The target was an archaeal protein containing a TrmB transcription regulator N-terminal domain. The site lay mainly on its helices, where nonpolar side chains mingled with lysines and glutamates, and extended into neighbouring loop residues. The binder was a 125-residue nanobody, numbered sequentially here rather than by an antibody scheme.

Target sequence: MEENEDQTDDYPPSASEGNKTKQIASRGVPSSESIYLPRHDSHELRSFQDKNENLTRNAWNIEELTNFIFSKQYQPKYYEIALGFLKVLYEKTQMTGEETAAFVKTSGISKATFYNRVLPRLKRVGMIKVERDTIVAIESRRKFRPMRISLSKTFGNYFMKIGDSWLALVDDARSKIEKKEQSKL

Starting nanobody: QVQLQESGGGLVQPGGSLRLSCAASGLTFSLSTMGWFRQAPGKEREFVAMINLILDKTDYADSVKGRFTISRDNGKNTVYLQMDSLKPEDTAVYYCAALQYFRLGARPREYYTSWGQGTQVTVSS

The nanobody approached the target through Leu31 in CDR1, Ile54, Leu55 and Lys57 in CDR2, and Tyr101 to Leu104 in CDR3. Each round altered the incumbent, the best design so far, and was judged against it. All structures and outcomes were computed, and none was measured in an assay.

The first round combined Ile54→Val, Leu55→Phe, Tyr101→Gly and Arg109→Glu. Ile54 had rested on the target's Gly84 and Lys87, Leu55 on Glu80 and Leu83, and Tyr101 on Val88, Phe103 and Thr106, while Arg109 had no stable contact. After these changes, the predicted affinity was far lower. No reliable pose emerged. Removing the tyrosine ring was a plausible cause, though no change was isolated.

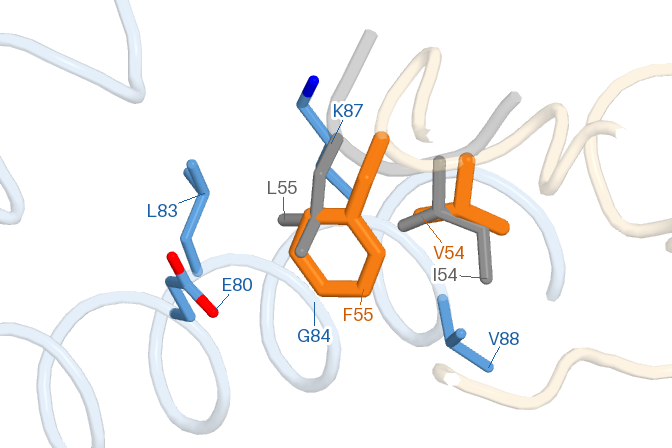
Leu55→Phe and Ile54→Val near the target's Glu80, Leu83, Gly84 and Lys87, with old side chains gray, new ones orange and target residues blue. Only one of the repeated predictions is pictured each time, with dashes for its possible hydrogen bonds; the discussion ignores those that don't recur across predictions.

Leu31→Trp enlarged a side chain that lay against the target's Val88, Glu91 and Lys92. With it, the target was expected to find the nanobody a far looser partner. The complex could not be placed with confidence, suggesting that an indole was too bulky where leucine had fitted among valine and the aliphatic stems of charged residues.

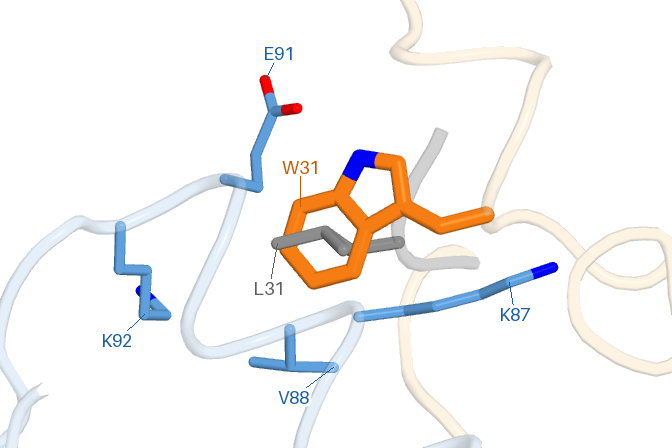
Leu31→Trp beside the target's Val88, Glu91 and Lys92.

Asp56→Thr removed a charge that only grazed the target's Lys87. The variant was predicted to bind about equally well, and was not kept. Thr56 made no lasting contact. Elsewhere, Ser30 gained a hydrogen bond to the target's Glu91, Phe102 reached Ile81 and moved its backbone hydrogen bond from Ser107 to Thr106, and Tyr101 left Val88 and Phe103. These shifts may have offset one another.

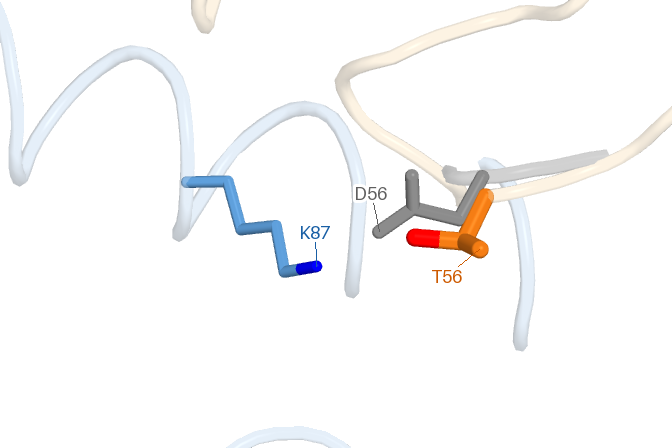
Asp56→Thr near the target's Lys87.

Phe102→Asn replaced a ring that sat against the target's Gly84, Phe103 and Ser107, in a residue that also made a backbone hydrogen bond to Ser107. The computed affinity fell steeply, and the pose became uncertain. Glycine leaves room on a helix face for a flat ring, and a small polar amide probably could not fill that space.

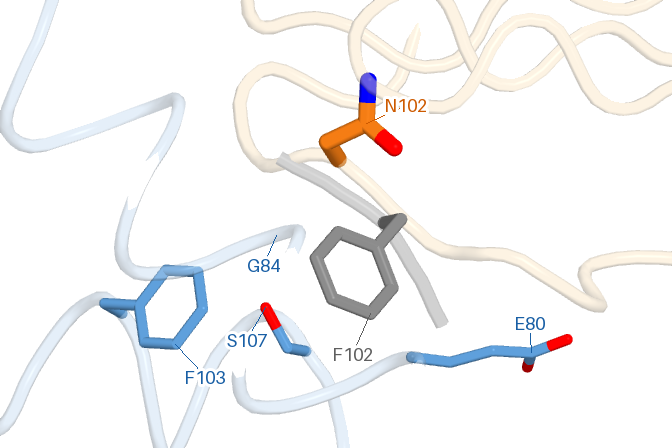
Phe102→Asn, overlaid on the earlier pose, with the target's Gly84, Phe103 and Ser107.

Phe102→Val put a small hydrocarbon in place of the same ring. The modelled pairing was far looser, again without a dependable pose. Nonpolar character alone was apparently insufficient, and the position seemed to need the reach and shape of phenylalanine.

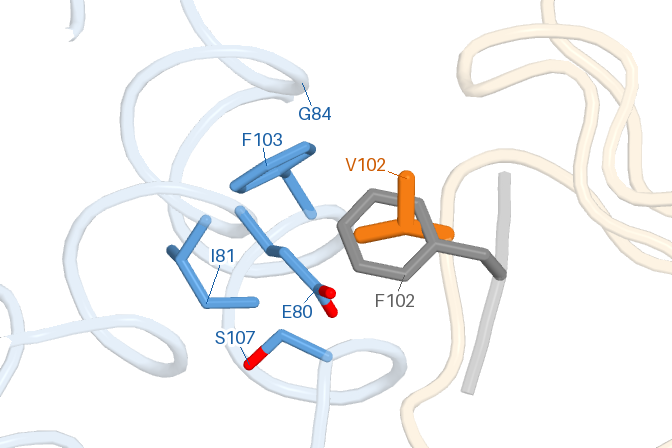
Phe102→Val near the target's Ile81, Gly84 and Phe103.

Ser30→Gly, Leu55→Met, Tyr101→Phe and Leu104→Ile came together. Ser30 had brushed the target's Glu91 and Leu104 had lain on Lys77 and Ile81, while Leu55 and Tyr101 held their starting contacts. This variant was predicted to bind worse. Its placement was uncertain, so the loss could not be traced to any one of these fairly conservative changes.

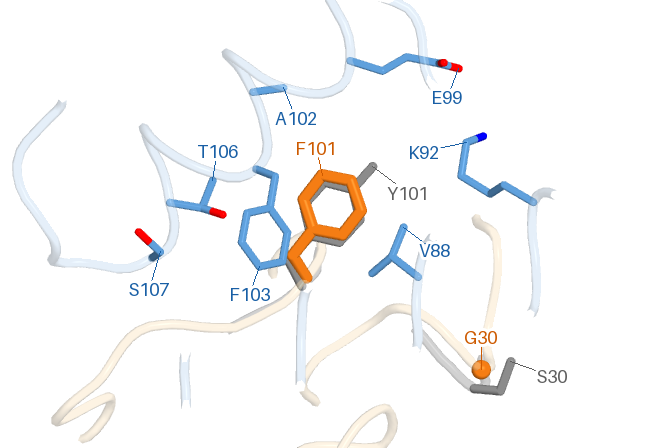
Tyr101→Phe and Ser30→Gly, with the target's Val88, Lys92, Phe103 and Thr106.

The next round joined Ser30→Thr, Ile54→Leu, Tyr101→Phe and Leu104→Phe, at positions facing the target's Glu91, Lys87, Phe103 and Ile81, respectively. Afterwards, the predicted affinity was much lower, and no trustworthy complex was obtained. Loss of the tyrosine hydroxyl was shared with the preceding round, which raised a suspicion without settling it.

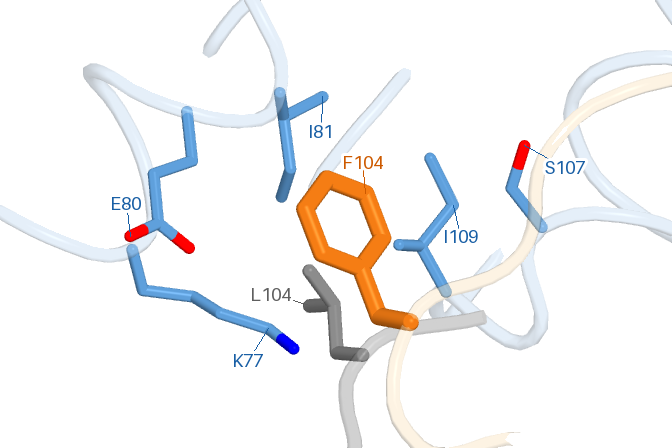
Leu104→Phe beside the target's Lys77, Glu80 and Ile81.

Ser30→Tyr, Leu55→Pro, Tyr101→Glu and Arg103→Ile altered all three binding loops. Alongside the contacts already described, Arg103 had leaned on the target's Ser107 and Gly108. The target was expected to hold this variant far more loosely. No pose was secure. A carboxylate facing the target's Val88 and Phe103, or a proline constraining CDR2, could each have contributed.

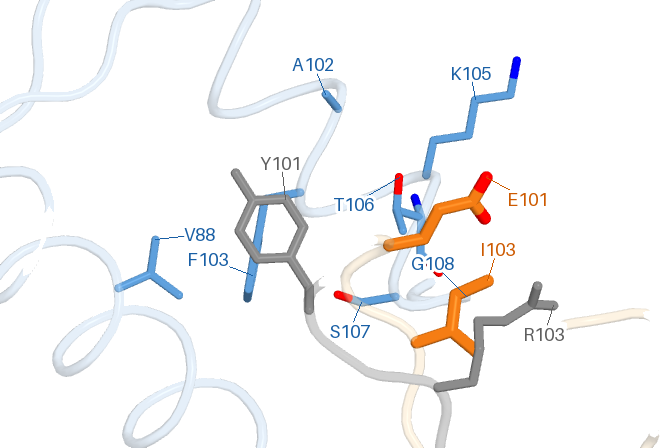
Tyr101→Glu and Arg103→Ile, overlaid on the earlier pose, with the target's Val88, Phe103, Ser107 and Gly108.

Leu31→Asp, Phe102→Leu, Arg103→Ser and Leu104→Glu changed residues that covered the target's Val88, Gly84, Gly108 and Ile81, respectively. The variant was predicted to bind far worse and could not be docked convincingly. Exchanging leucines for acids while removing the phenyl ring probably stripped away too much nonpolar surface.

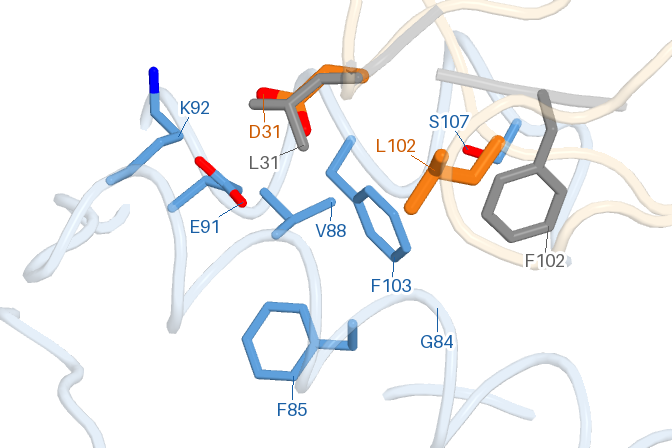
Phe102→Leu and Leu31→Asp, overlaid on the earlier pose, with the target's Gly84, Val88, Glu91 and Phe103.

Ile54→Glu introduced an acid where isoleucine had touched the target's Gly84 and Lys87 and made a backbone hydrogen bond to the latter. The computed affinity dropped sharply, leaving no credible pose. Although glutamate can pair with lysine, this spot seemed to prefer nonpolar contact along the lysine's stem.

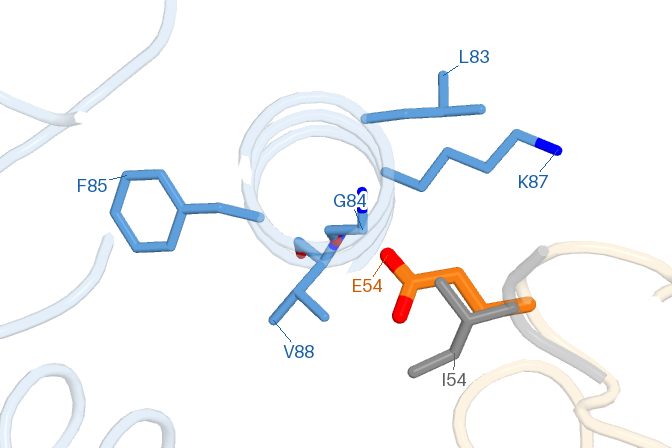
Ile54→Glu, overlaid on the earlier pose, with the target's Gly84 and Lys87.

Leu104→Phe was then made alone, at the residue lying on the target's Lys77 and Ile81. The target was predicted to find this a tighter partner, and it became the incumbent. Phe104 lay against Glu80 and Ile81, where its broader face probably covered the helix more fully. The earlier loss in a variant carrying this change therefore appeared to stem from its companions or their combination.

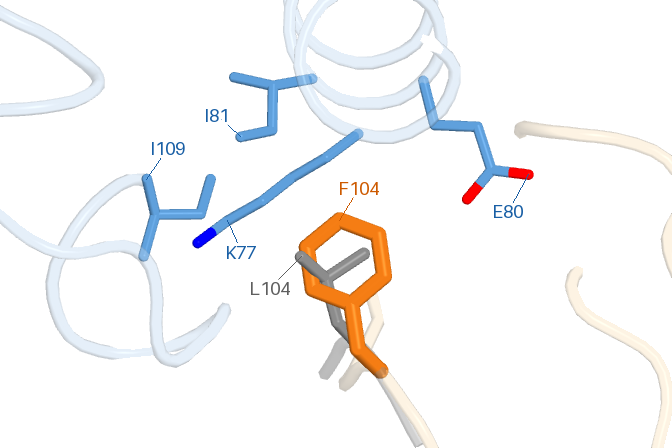
Leu104→Phe with the target's Lys77, Glu80, Ile81 and Ile109.

On that background came Leu99→Phe, Gln100→Leu, Arg103→Gly and Pro108→Arg. Leu99 and Pro108 had no persistent contact, and Gln100 grazed the target's Thr106. Arg103 had hydrogen-bonded to the Thr106 backbone and rested on Ser107 and Gly108. The variant was predicted to bind better, and all four changes were carried forward. Phe99 now pressed on Thr106, Leu100 and Gly103 touched the target only lightly, and Arg108 stayed clear. Tyr101 traded Thr106 for Ala102, while Phe102 gained Ile81 and a backbone hydrogen bond to Thr106 but no longer rested on Ser107. Ile54 lost its hydrogen bond to Lys87. The new ring and a more flexible glycine may have reseated CDR3, but neither could be credited separately.

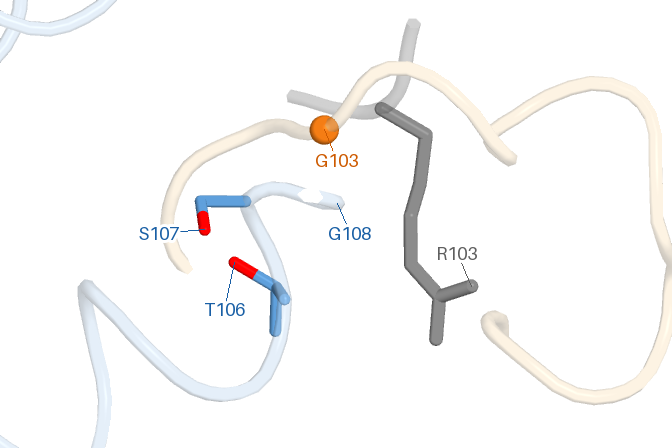
Arg103→Gly near the target's Thr106, Ser107 and Gly108.

Tyr101→Asn replaced the ring that now covered the target's Val88, Ala102 and Phe103. After this change, the predicted affinity was far lower and the pose ill defined. A short amide was presumably a poor match for this nonpolar patch, in keeping with the earlier variants carrying glycine or glutamate there.

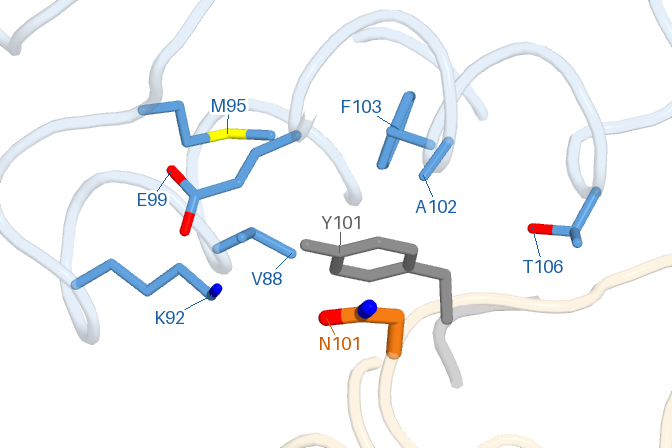
Tyr101→Asn with the target's Val88, Ala102 and Phe103.

Leu31→Val, Ile54→Val, Phe99→Ile and Leu100→Phe were combined next. Leu31 had contacted the target's Val88, Glu91 and Lys92, Ile54 had contacted Lys87, and Phe99 and, faintly, Leu100 had met Thr106. A far looser partnership was predicted, with no settled pose. Every new residue was nonpolar, so shortened reach or altered loop shape was the likelier explanation.

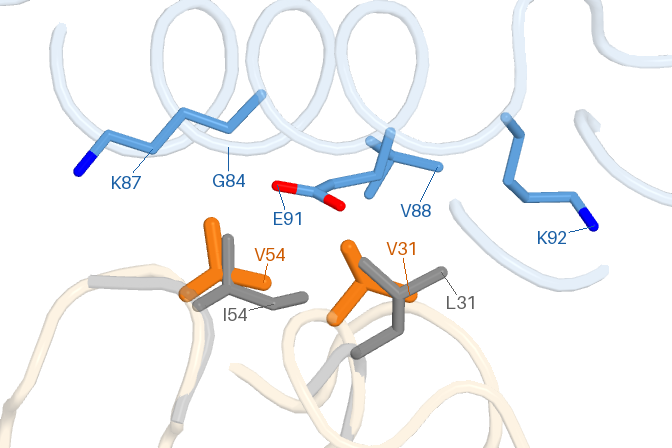
Leu31→Val and Ile54→Val beside the target's Lys87, Val88, Glu91 and Lys92.

Another round made Leu55→Asn, Tyr101→Asp, Phe102→Trp and Phe104→Trp. Leu55 had lain on the target's Glu80 and Leu83, and Tyr101 on the Val88 patch. Both phenylalanines had touched Glu80 and Ile81, with Phe102 also reaching Gly84 and Phe103, and Phe104 reaching Lys77 and Gly108. The variant was predicted to bind far worse, and its placement was unreliable. The polar replacements could have accounted for this, so the tryptophans could not be judged individually.

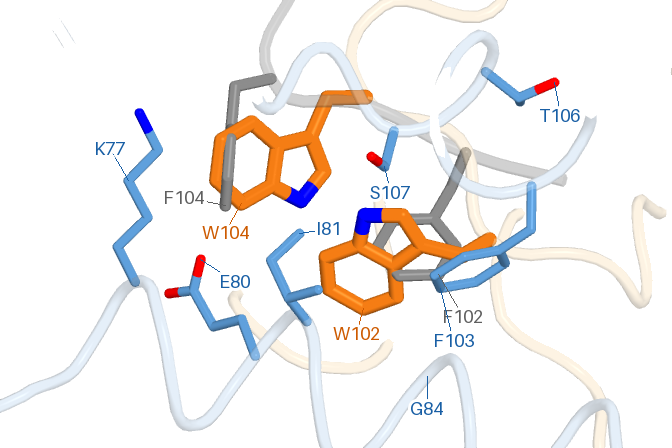
Phe102→Trp and Phe104→Trp with the target's Lys77, Glu80, Ile81, Gly84 and Phe103.

Leu55→Val, Leu100→Pro, Tyr101→Ser and Arg108→Pro were made together. Leu55 and Tyr101 had held the same contacts, Leu100 had skimmed the target's Thr106, and Arg108 had no regular partner. The computed affinity was far lower, and no convincing complex formed. Losing the tyrosine ring was again a likely contributor, although the prolines may also have distorted CDR3.

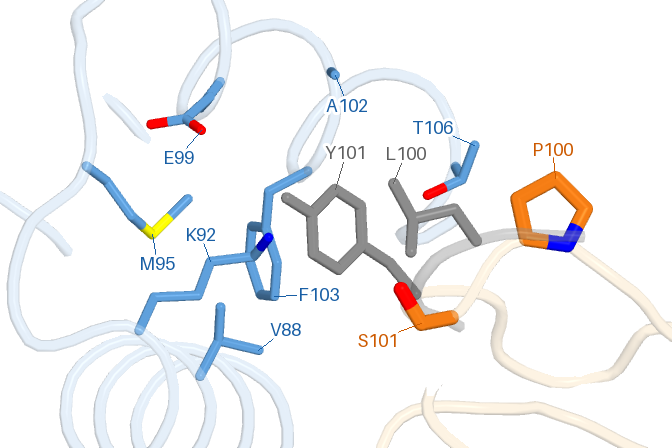
Tyr101→Ser and Leu100→Pro with the target's Val88, Ala102, Phe103 and Thr106.

The best design overall thus carried Leu99→Phe, Gln100→Leu, Arg103→Gly, Leu104→Phe and Pro108→Arg, all in CDR3. It was predicted to bind far better than the starting nanobody, with a confidently modelled interface.

Final nanobody: QVQLQESGGGLVQPGGSLRLSCAASGLTFSLSTMGWFRQAPGKEREFVAMINLILDKTDYADSVKGRFTISRDNGKNTVYLQMDSLKPEDTAVYYCAAFLYFGFGARRREYYTSWGQGTQVTVSS

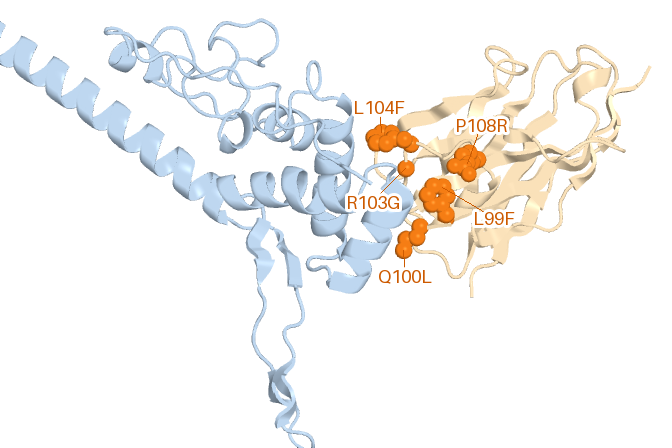
The whole final complex, with the target pale blue, the nanobody pale orange and side chains that differ from the start as orange spheres.

For this target, the predictions favored an aromatic CDR3. Tyr101 covered the target's Val88, Ala102 and Phe103, Phe102 lay over Gly84 and its neighbours, and Phe104 extended along Lys77, Glu80 and Ile81. Backbone hydrogen bonds tied Phe102 to Thr106 and Phe104 to Ser107, while Phe99 and Tyr111 also rested on Thr106. The other loops contributed medium-sized aliphatic residues, with Leu31 at the target's Val88, Ile54 at Lys87 and Leu55 at Leu83, together with a salt bridge from Lys57 to Glu80. Leu55 was never changed alone and Lys57 never changed at all, so their importance was less certain. The nanobody's Asp56 and Arg103 appeared replaceable, the latter only as part of a combination. The predictions argued against small or polar residues at nanobody positions 101 and 102, tryptophan at 31 and an acid at 54, even with a target lysine close by.